An exposed strand edge poses a double chemical problem: its backbone needs hydrogen-bond partners, while the oily side chains nearby need shelter from water. Here the edge lay beside a helix in an AsnC-family transcriptional regulator from Loktanella. All structures and binding outcomes were computed predictions, not measurements.

Target: MLDDKDRALLRRLQADPSLTVPELAALAGVTAGQAARRLDRMTDQGLIRGQTAVIDWAKLGYPLQVSLRVTLDKTVPSAFDAFLAAAREVAEVLEIQTFLGRVDVRLVLVARDLKHYQTLYRDRILALPHIADIEALMDVAAVKSDERLPL

Starting 66-residue minibinder: GSIQIYHTQPTEYELFPSPDVDYDELLREAKKLGFSPTEDGDFRLDKKFSFDFLYKVYDMAKEVLQ

The two are predicted to dock like this:
Amino acid sequence: MLDDKDRALLRRLQADPSLTVPELAALAGVTAGQAARRLDRMTDQGLIRGQTAVIDWAKLGYPLQVSLRVTLDKTVPSAFDAFLAAAREVAEVLEIQTFLGRVDVRLVLVARDLKHYQTLYRDRILALPHIADIEALMDVAAVKSDERLPL
Amino acid sequence: GSIQIYHTQPTEYELFPSPDVDYDELLREAKKLGFSPTEDGDFRLDKKFSFDFLYKVYDMAKEVLQ
């Protein structure tokens, strides 16, 4: 059961994941040691699953982003586990989400260009086990090679 | 601006332009590839999927967005 100090730490961490443990502790009204123990417990309990950087993959040479919506052959008892295990091995797949509807899994992948996407699709994606159907949504955006929004 | 290109096997392409895309230019260029406009401002084409054609759609989208 979460207490008020646990909730305070979570609110601050959610609002600013870059805060250090001493900073979180000060904001939540606990010692740094207490904050560390509470954060470790919440991580062990699965309440905190981690943090991730938001990366602009287009600036790193991966401007194509494709969302794949995959329907699996549900007549195979282990289809989900087999598919997910294989999908995790594809380096260009950045996100995997699971669902309880017609679409079973959403993959977010990035590619350098259409040739790279074609190679990934043919050699890696279609090789994933137990696929019954795939729908793809590819984002194409204007390239602002020289500019960012002024801030 | 952006254009989302939807493709599925075996036979469907759709284009979903963001509101700031030059609609008249997109309409003109997408029609050359066989797309038809919908009442929602999107575009649809029933055509067997191939990467060769996807390349043409992608190149058209990039040009419209310039």

The binder's first strand paired with that edge, and its second helix lay alongside. Residues below belong to the binder unless assigned to the target.

The variant with histidine in place of Tyr6, methionine in place of Gln9 and leucine in place of Phe51 was predicted to underperform the start badly. Tyr6 had hydrogen-bonded to target Glu135, Phe51 had rested against target Tyr117, Gln118 and Tyr121, and Gln9 had only grazed the surface. No reliable complex emerged, so lost aromatic packing was only a possible cause.

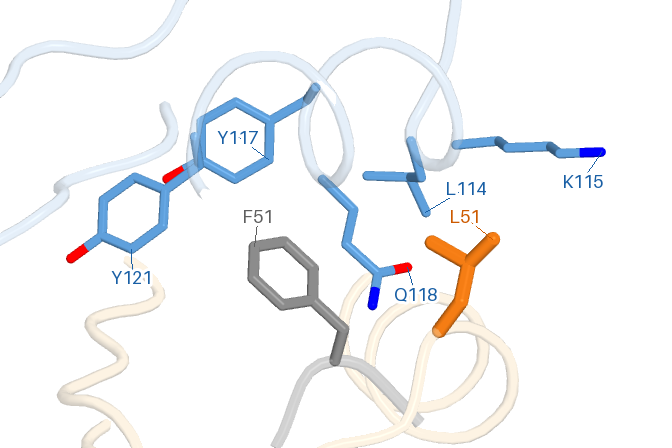
Leucine (orange) in place of Phe51 (gray), near target Tyr117, Gln118 and Tyr121 (blue). In every panel, a dashed line is a polar contact in that particular model; the text counts only contacts that most of the models share.

Phenylalanine in place of Tyr13, tryptophan in place of Phe51 and valine in place of Ala61 amounted to a predicted upgrade to binding. Trp51 met the same three target residues with a broader ring, Val61 pressed against target Val140 where alanine had hardly reached, and position 13 stayed off the interface. Fuller nonpolar packing plausibly helped, though no swap was isolated. All three were kept.

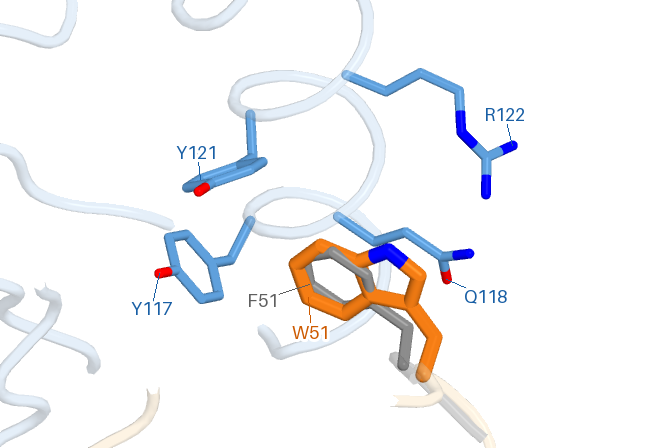
Tryptophan in place of Phe51, near target Tyr117, Gln118 and Tyr121.

Phenylalanine in place of both Ile3 and His7, arginine in place of Ile5 and asparagine in place of Leu54 registered as a large predicted regression from the best design so far. Ile5 and Leu54 had covered target Met138, so polar replacements probably suited that oily patch poorly. The variant could not be placed with confidence.

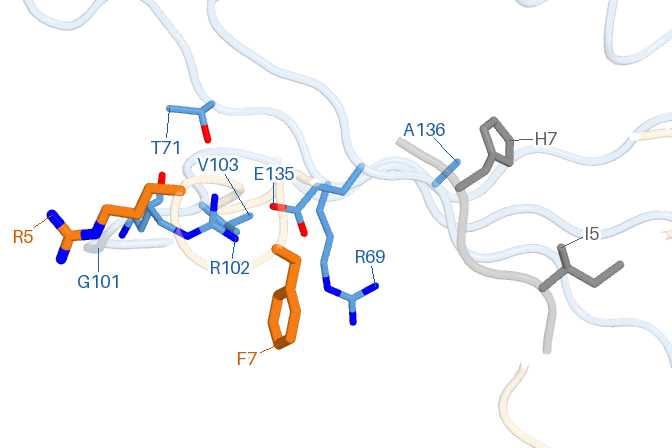
Phenylalanine in place of His7 and arginine in place of Ile5, overlaid on the earlier pose, with target Glu135 and Ala136.

The computed binding call for phenylalanine in place of His7, isoleucine in place of Leu33, tyrosine in place of Trp51 and serine in place of Glu63 was a loss. Phe7 reached target Met138 but lacked histidine's hydrogen bond to target Tyr117. Tyr51 touched only target Gln118, leaving both neighboring tyrosines. Either change could have mattered; positions 33 and 63 made no lasting contact.

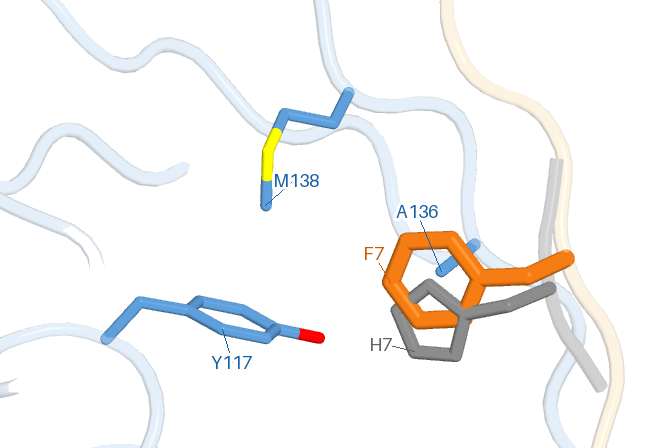
Phenylalanine in place of His7, near target Tyr117, Ala136 and Met138.

For predicted binding, arginine in place of Gly1 was about neutral. It retained the backbone hydrogen bond to target Ala142 and added packing there, apparently to little effect. The swap was not adopted.

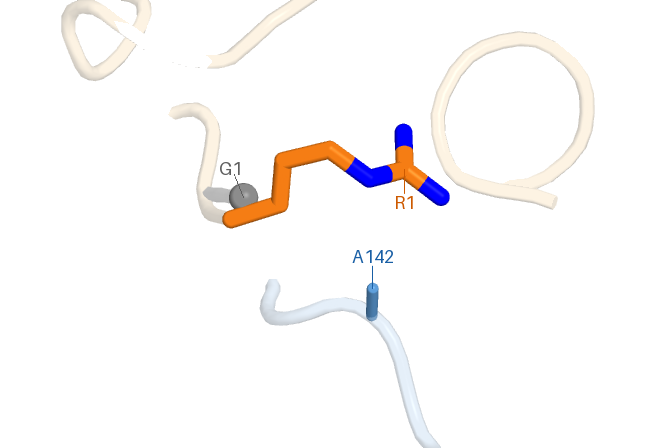
Arginine in place of Gly1, beside target Ala142.

Threonine in place of Tyr6, tryptophan in place of Phe16, serine in place of Val61 and isoleucine in place of Leu65 made for a far worse predicted binder. The old aromatics had covered target Leu137, and the two helix residues target Val140. Disturbing both patches may have been too much, but no dependable structure showed how.

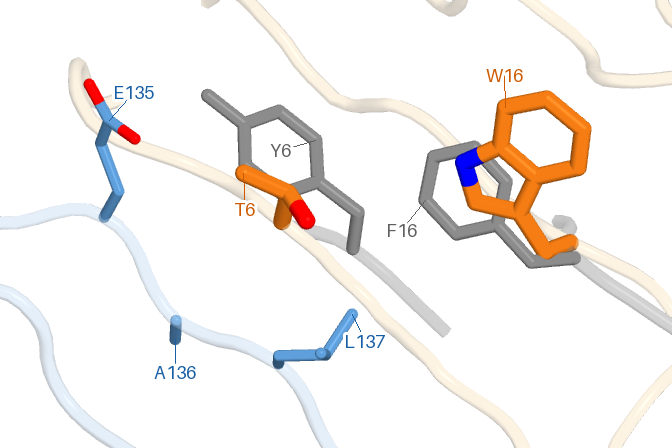
Threonine in place of Tyr6 and tryptophan in place of Phe16, overlaid on the earlier pose, with target Glu135 and Leu137.

The variant with arginine in place of Gly1, serine in place of Thr8, lysine in place of Thr11 and asparagine in place of Asp59 was predicted to outbind the best design so far. Arg1 again leaned on target Ala142, which alone had not helped. Ser8 traded threonine's hydrogen bond to the backbone of target Ile134 for contact with target Glu135; positions 11 and 59 stayed clear. These contacts left the gain unexplained. All four swaps went forward.

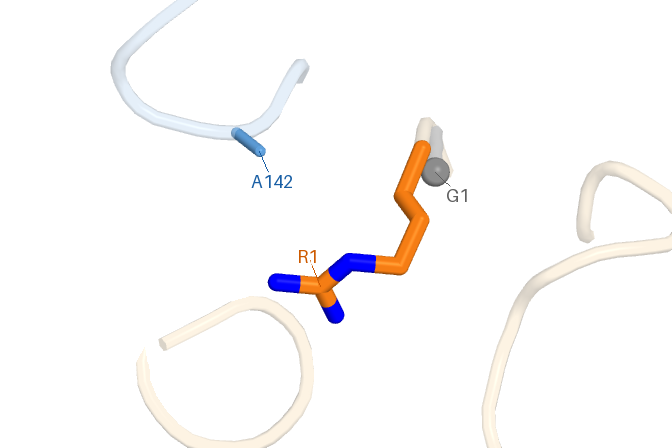
Arginine in place of Gly1, with target Ala142.

Threonine in place of Ser8, arginine in place of Glu29, proline in place of Asp46 and phenylalanine in place of Trp51 amounted to a predicted downgrade. Positions 8 and 51 kept their partners, while Leu54 shifted from target Met138 to target Tyr117. The smaller ring may have covered less surface, or proline, lacking a backbone hydrogen-bond donor, may have unsettled a strand outside the interface.

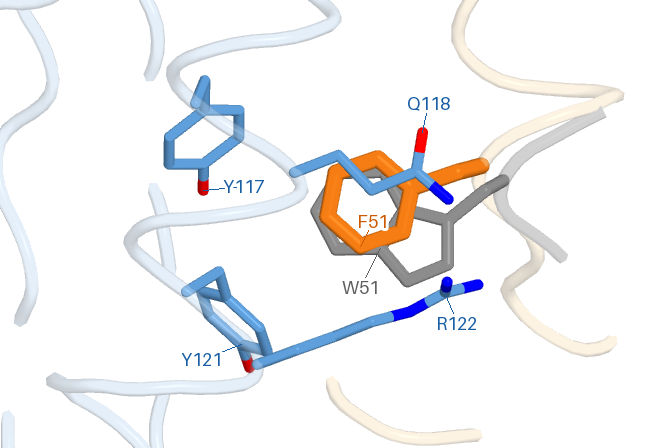
Phenylalanine in place of Trp51, near target Tyr117, Gln118 and Tyr121.

Arginine in place of Glu29, alone, registered as essentially no change in predicted binding and was dropped. Neither side chain engaged the target from the first helix, suggesting that the preceding loss came from the other swaps.

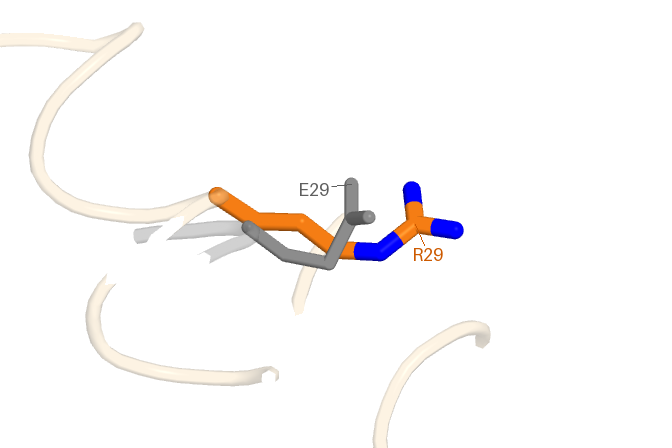
Arginine in place of Glu29, with no target residue nearby.

The computed binding call for isoleucine in place of Arg1, glutamate in place of Ile5 and arginine in place of Tyr58 was a heavy loss. Together Ile5 and Tyr58 had covered target Leu114, Met138 and Val140. Burying charges there would probably be costly, although the new arrangement remained uncertain.

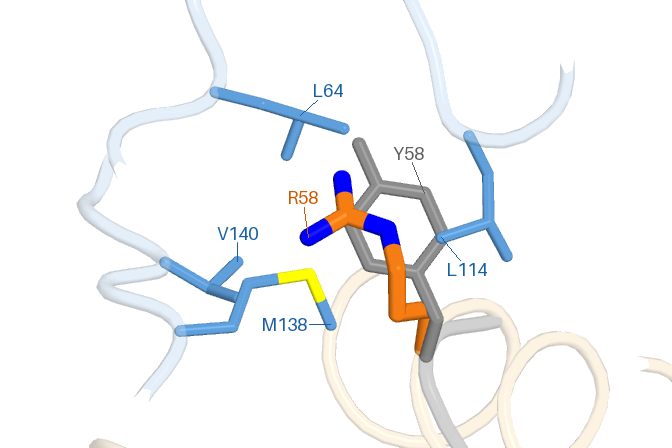
Arginine in place of Tyr58, overlaid on the earlier pose, with target Leu114, Met138 and Val140.

For predicted binding, aspartate in place of Pro10 was strongly beneficial, and it was kept. Neither loop residue touched the target consistently. Elsewhere, Tyr55 gained packing against target Gln118 and His7 lost its hydrogen bond to target Tyr117, which hardly explained so large a gain. Releasing proline's backbone constraint or adding negative charge may have helped indirectly.

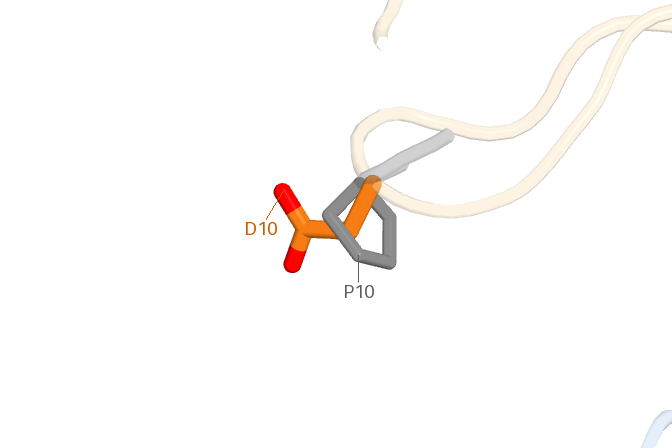
Aspartate in place of Pro10, with the old binder overlaid on the new pose and no target residue nearby.

Methionine in place of Ile5, glutamine in place of Phe16, tyrosine in place of Trp51 and valine in place of Tyr55 made for a much poorer predicted binder. Tyr55 had touched target Leu114 and hydrogen-bonded to target Gln118, a bond valine's side chain cannot make. Removing or shrinking three interface aromatics was a plausible cause, but no trustworthy complex confirmed it.

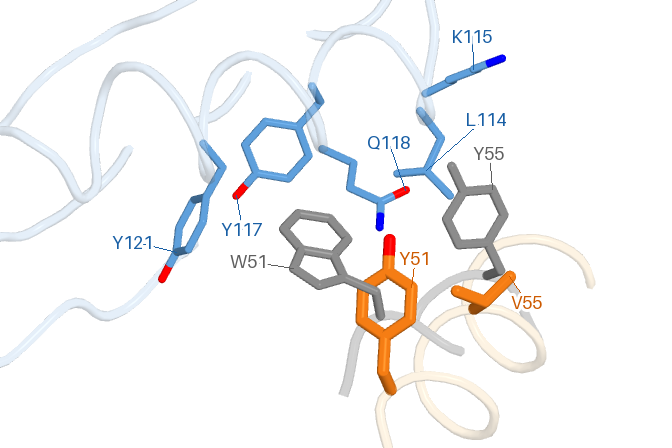
Tyrosine in place of Trp51 and valine in place of Tyr55, overlaid on the earlier pose, with target Leu114, Gln118 and Tyr121.

The variant with aspartate in place of Gln4, glutamate in place of Ile5, alanine in place of Glu12 and isoleucine in place of Asp42 was predicted to fall far below the best design so far. Its placement was unresolved. Gln4 had hydrogen-bonded to target Asp139, which aspartate might repel, and Glu5 again offered charge to a nonpolar patch. Positions 12 and 42 had lacked stable target partners.

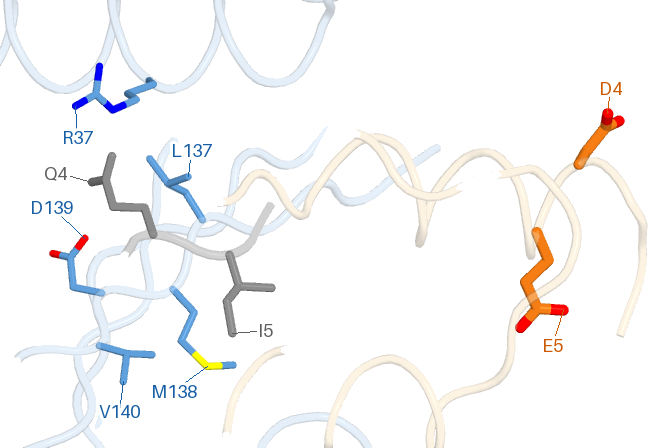
Aspartate in place of Gln4 and glutamate in place of Ile5, overlaid on the earlier pose, with target Met138, Asp139 and Val140.

Threonine in place of Ile5 amounted to a large predicted downgrade by itself. Thr5 kept the backbone hydrogen bond and packing with target Met138 but lost target Val140, and Leu54 also left target Met138. Strand pairing apparently was not enough: the position seemed to need isoleucine's larger, wholly nonpolar side chain.

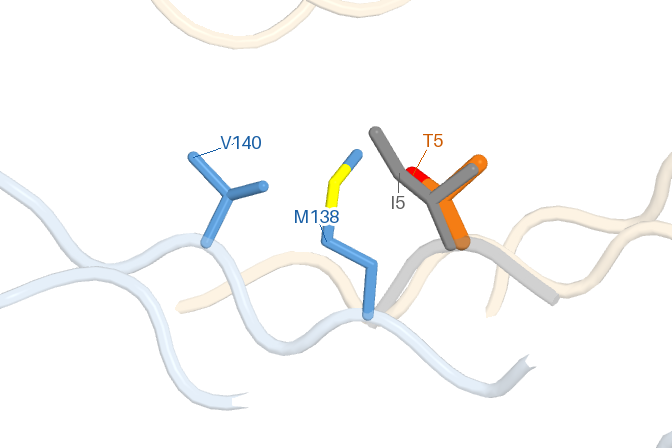
Threonine in place of Ile5, near target Met138 and Val140.

Leucine in place of both Ser2 and Glu12, with aspartate in place of Phe16, registered as a steep predicted regression. Ser2 had touched target Ala141, and Phe16 target Leu137. A carboxylate would cover that leucine poorly, though without a credible complex or separate swaps the blame stayed uncertain.

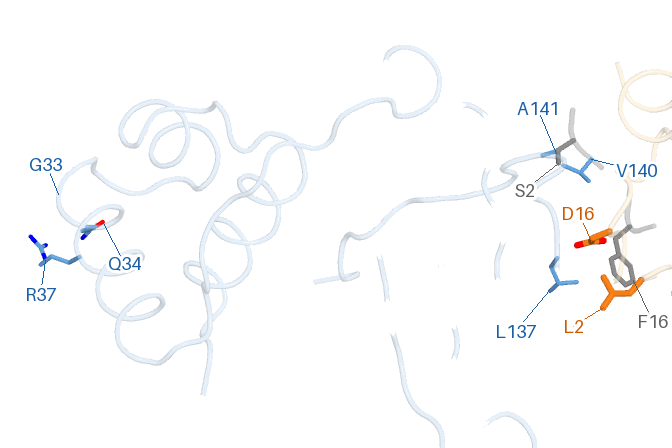
Aspartate in place of Phe16 and leucine in place of Ser2, with target Arg37, Leu137 and Ala141.

The computed binding call for arginine in place of both Ile5 and Glu14, with phenylalanine in place of Tyr58, was a large loss. No convincing arrangement emerged. Glu14 had been outside the interface and Phe58 retained a ring, making charge at position 5, beside target Met138 and Val140, the likeliest problem.

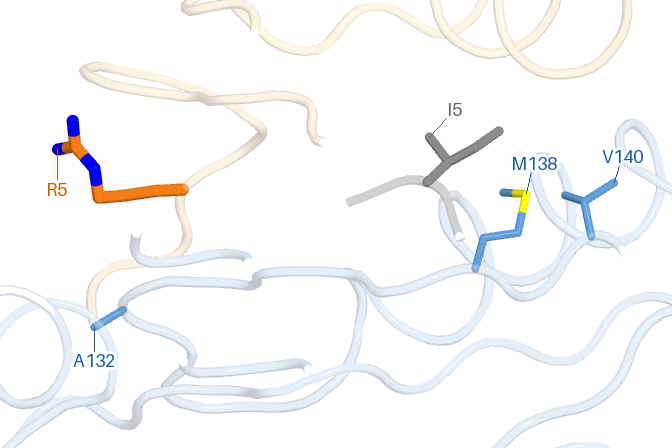
Arginine in place of Ile5, overlaid on the earlier pose, with target Met138 and Val140.

For predicted binding, arginine in place of His7, glutamine in place of Ser8, isoleucine in place of Glu12 and phenylalanine in place of Tyr58 were severely detrimental. Arg7 hydrogen-bonded to target Tyr121, Gln8 lay against target Glu135, and Phe58 added target Leu64. However, position 7 stopped packing against target Ala136, as did Leu54 against target Met138 and Tyr55 against target Gln118. The new contacts apparently did not repay the lost ones.

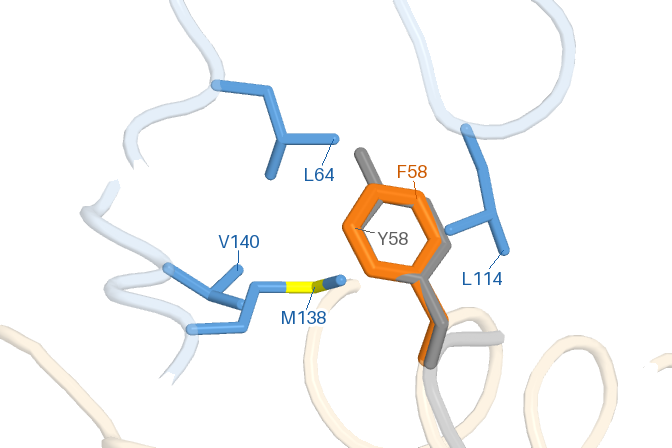
Phenylalanine in place of Tyr58, near target Leu64, Leu114, Met138 and Val140.

The best design overall was the variant that introduced Asp10, which also carried Arg1, Ser8, Lys11, Phe13, Trp51, Asn59 and Val61. It was predicted to bind far better than the start, with a confidently modelled interface.

Final sequence: RSIQIYHSQDKEFELFPSPDVDYDELLREAKKLGFSPTEDGDFRLDKKFSWDFLYKVYNMVKEVLQ

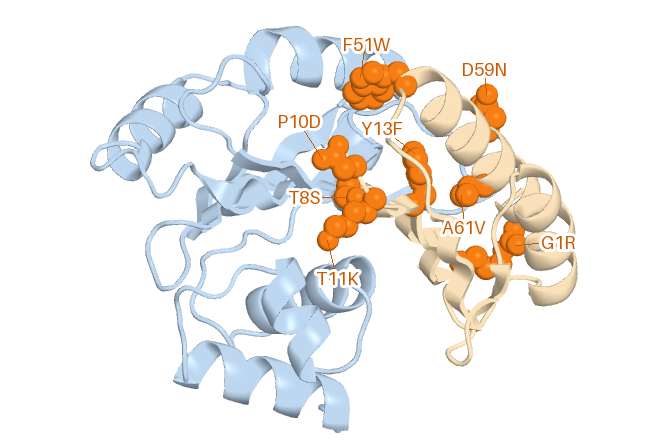
The final complex, with the target pale blue, the binder pale orange and side chains changed from the start as orange spheres.

The predictions favored a binder strand whose Ile3, Ile5 and His7 paired with the backbone of target Val140, Met138 and Ala136, while Gln4 and Tyr6 hydrogen-bonded to target Asp139 and Glu135. Nonpolar bulk at position 5 was the clearest requirement: every variant replacing isoleucine fared far worse, although only threonine was tried alone.

Around that strand, the favored design put Leu54, Tyr58, Val61 and Leu65 over the target's Leu114, Met138 and Val140 patch, and Phe16 on target Leu137. Trp51 laid a broad ring against the target helix, and Tyr55 hydrogen-bonded to target Gln118. Support for these choices came from grouped swaps, whereas the preference for aspartate over proline in the loop at position 10 stood on its own. The predictions argued against charged or small polar side chains on the oily patches, against shrinking the interface aromatics, and against assuming that an added contact means tighter binding.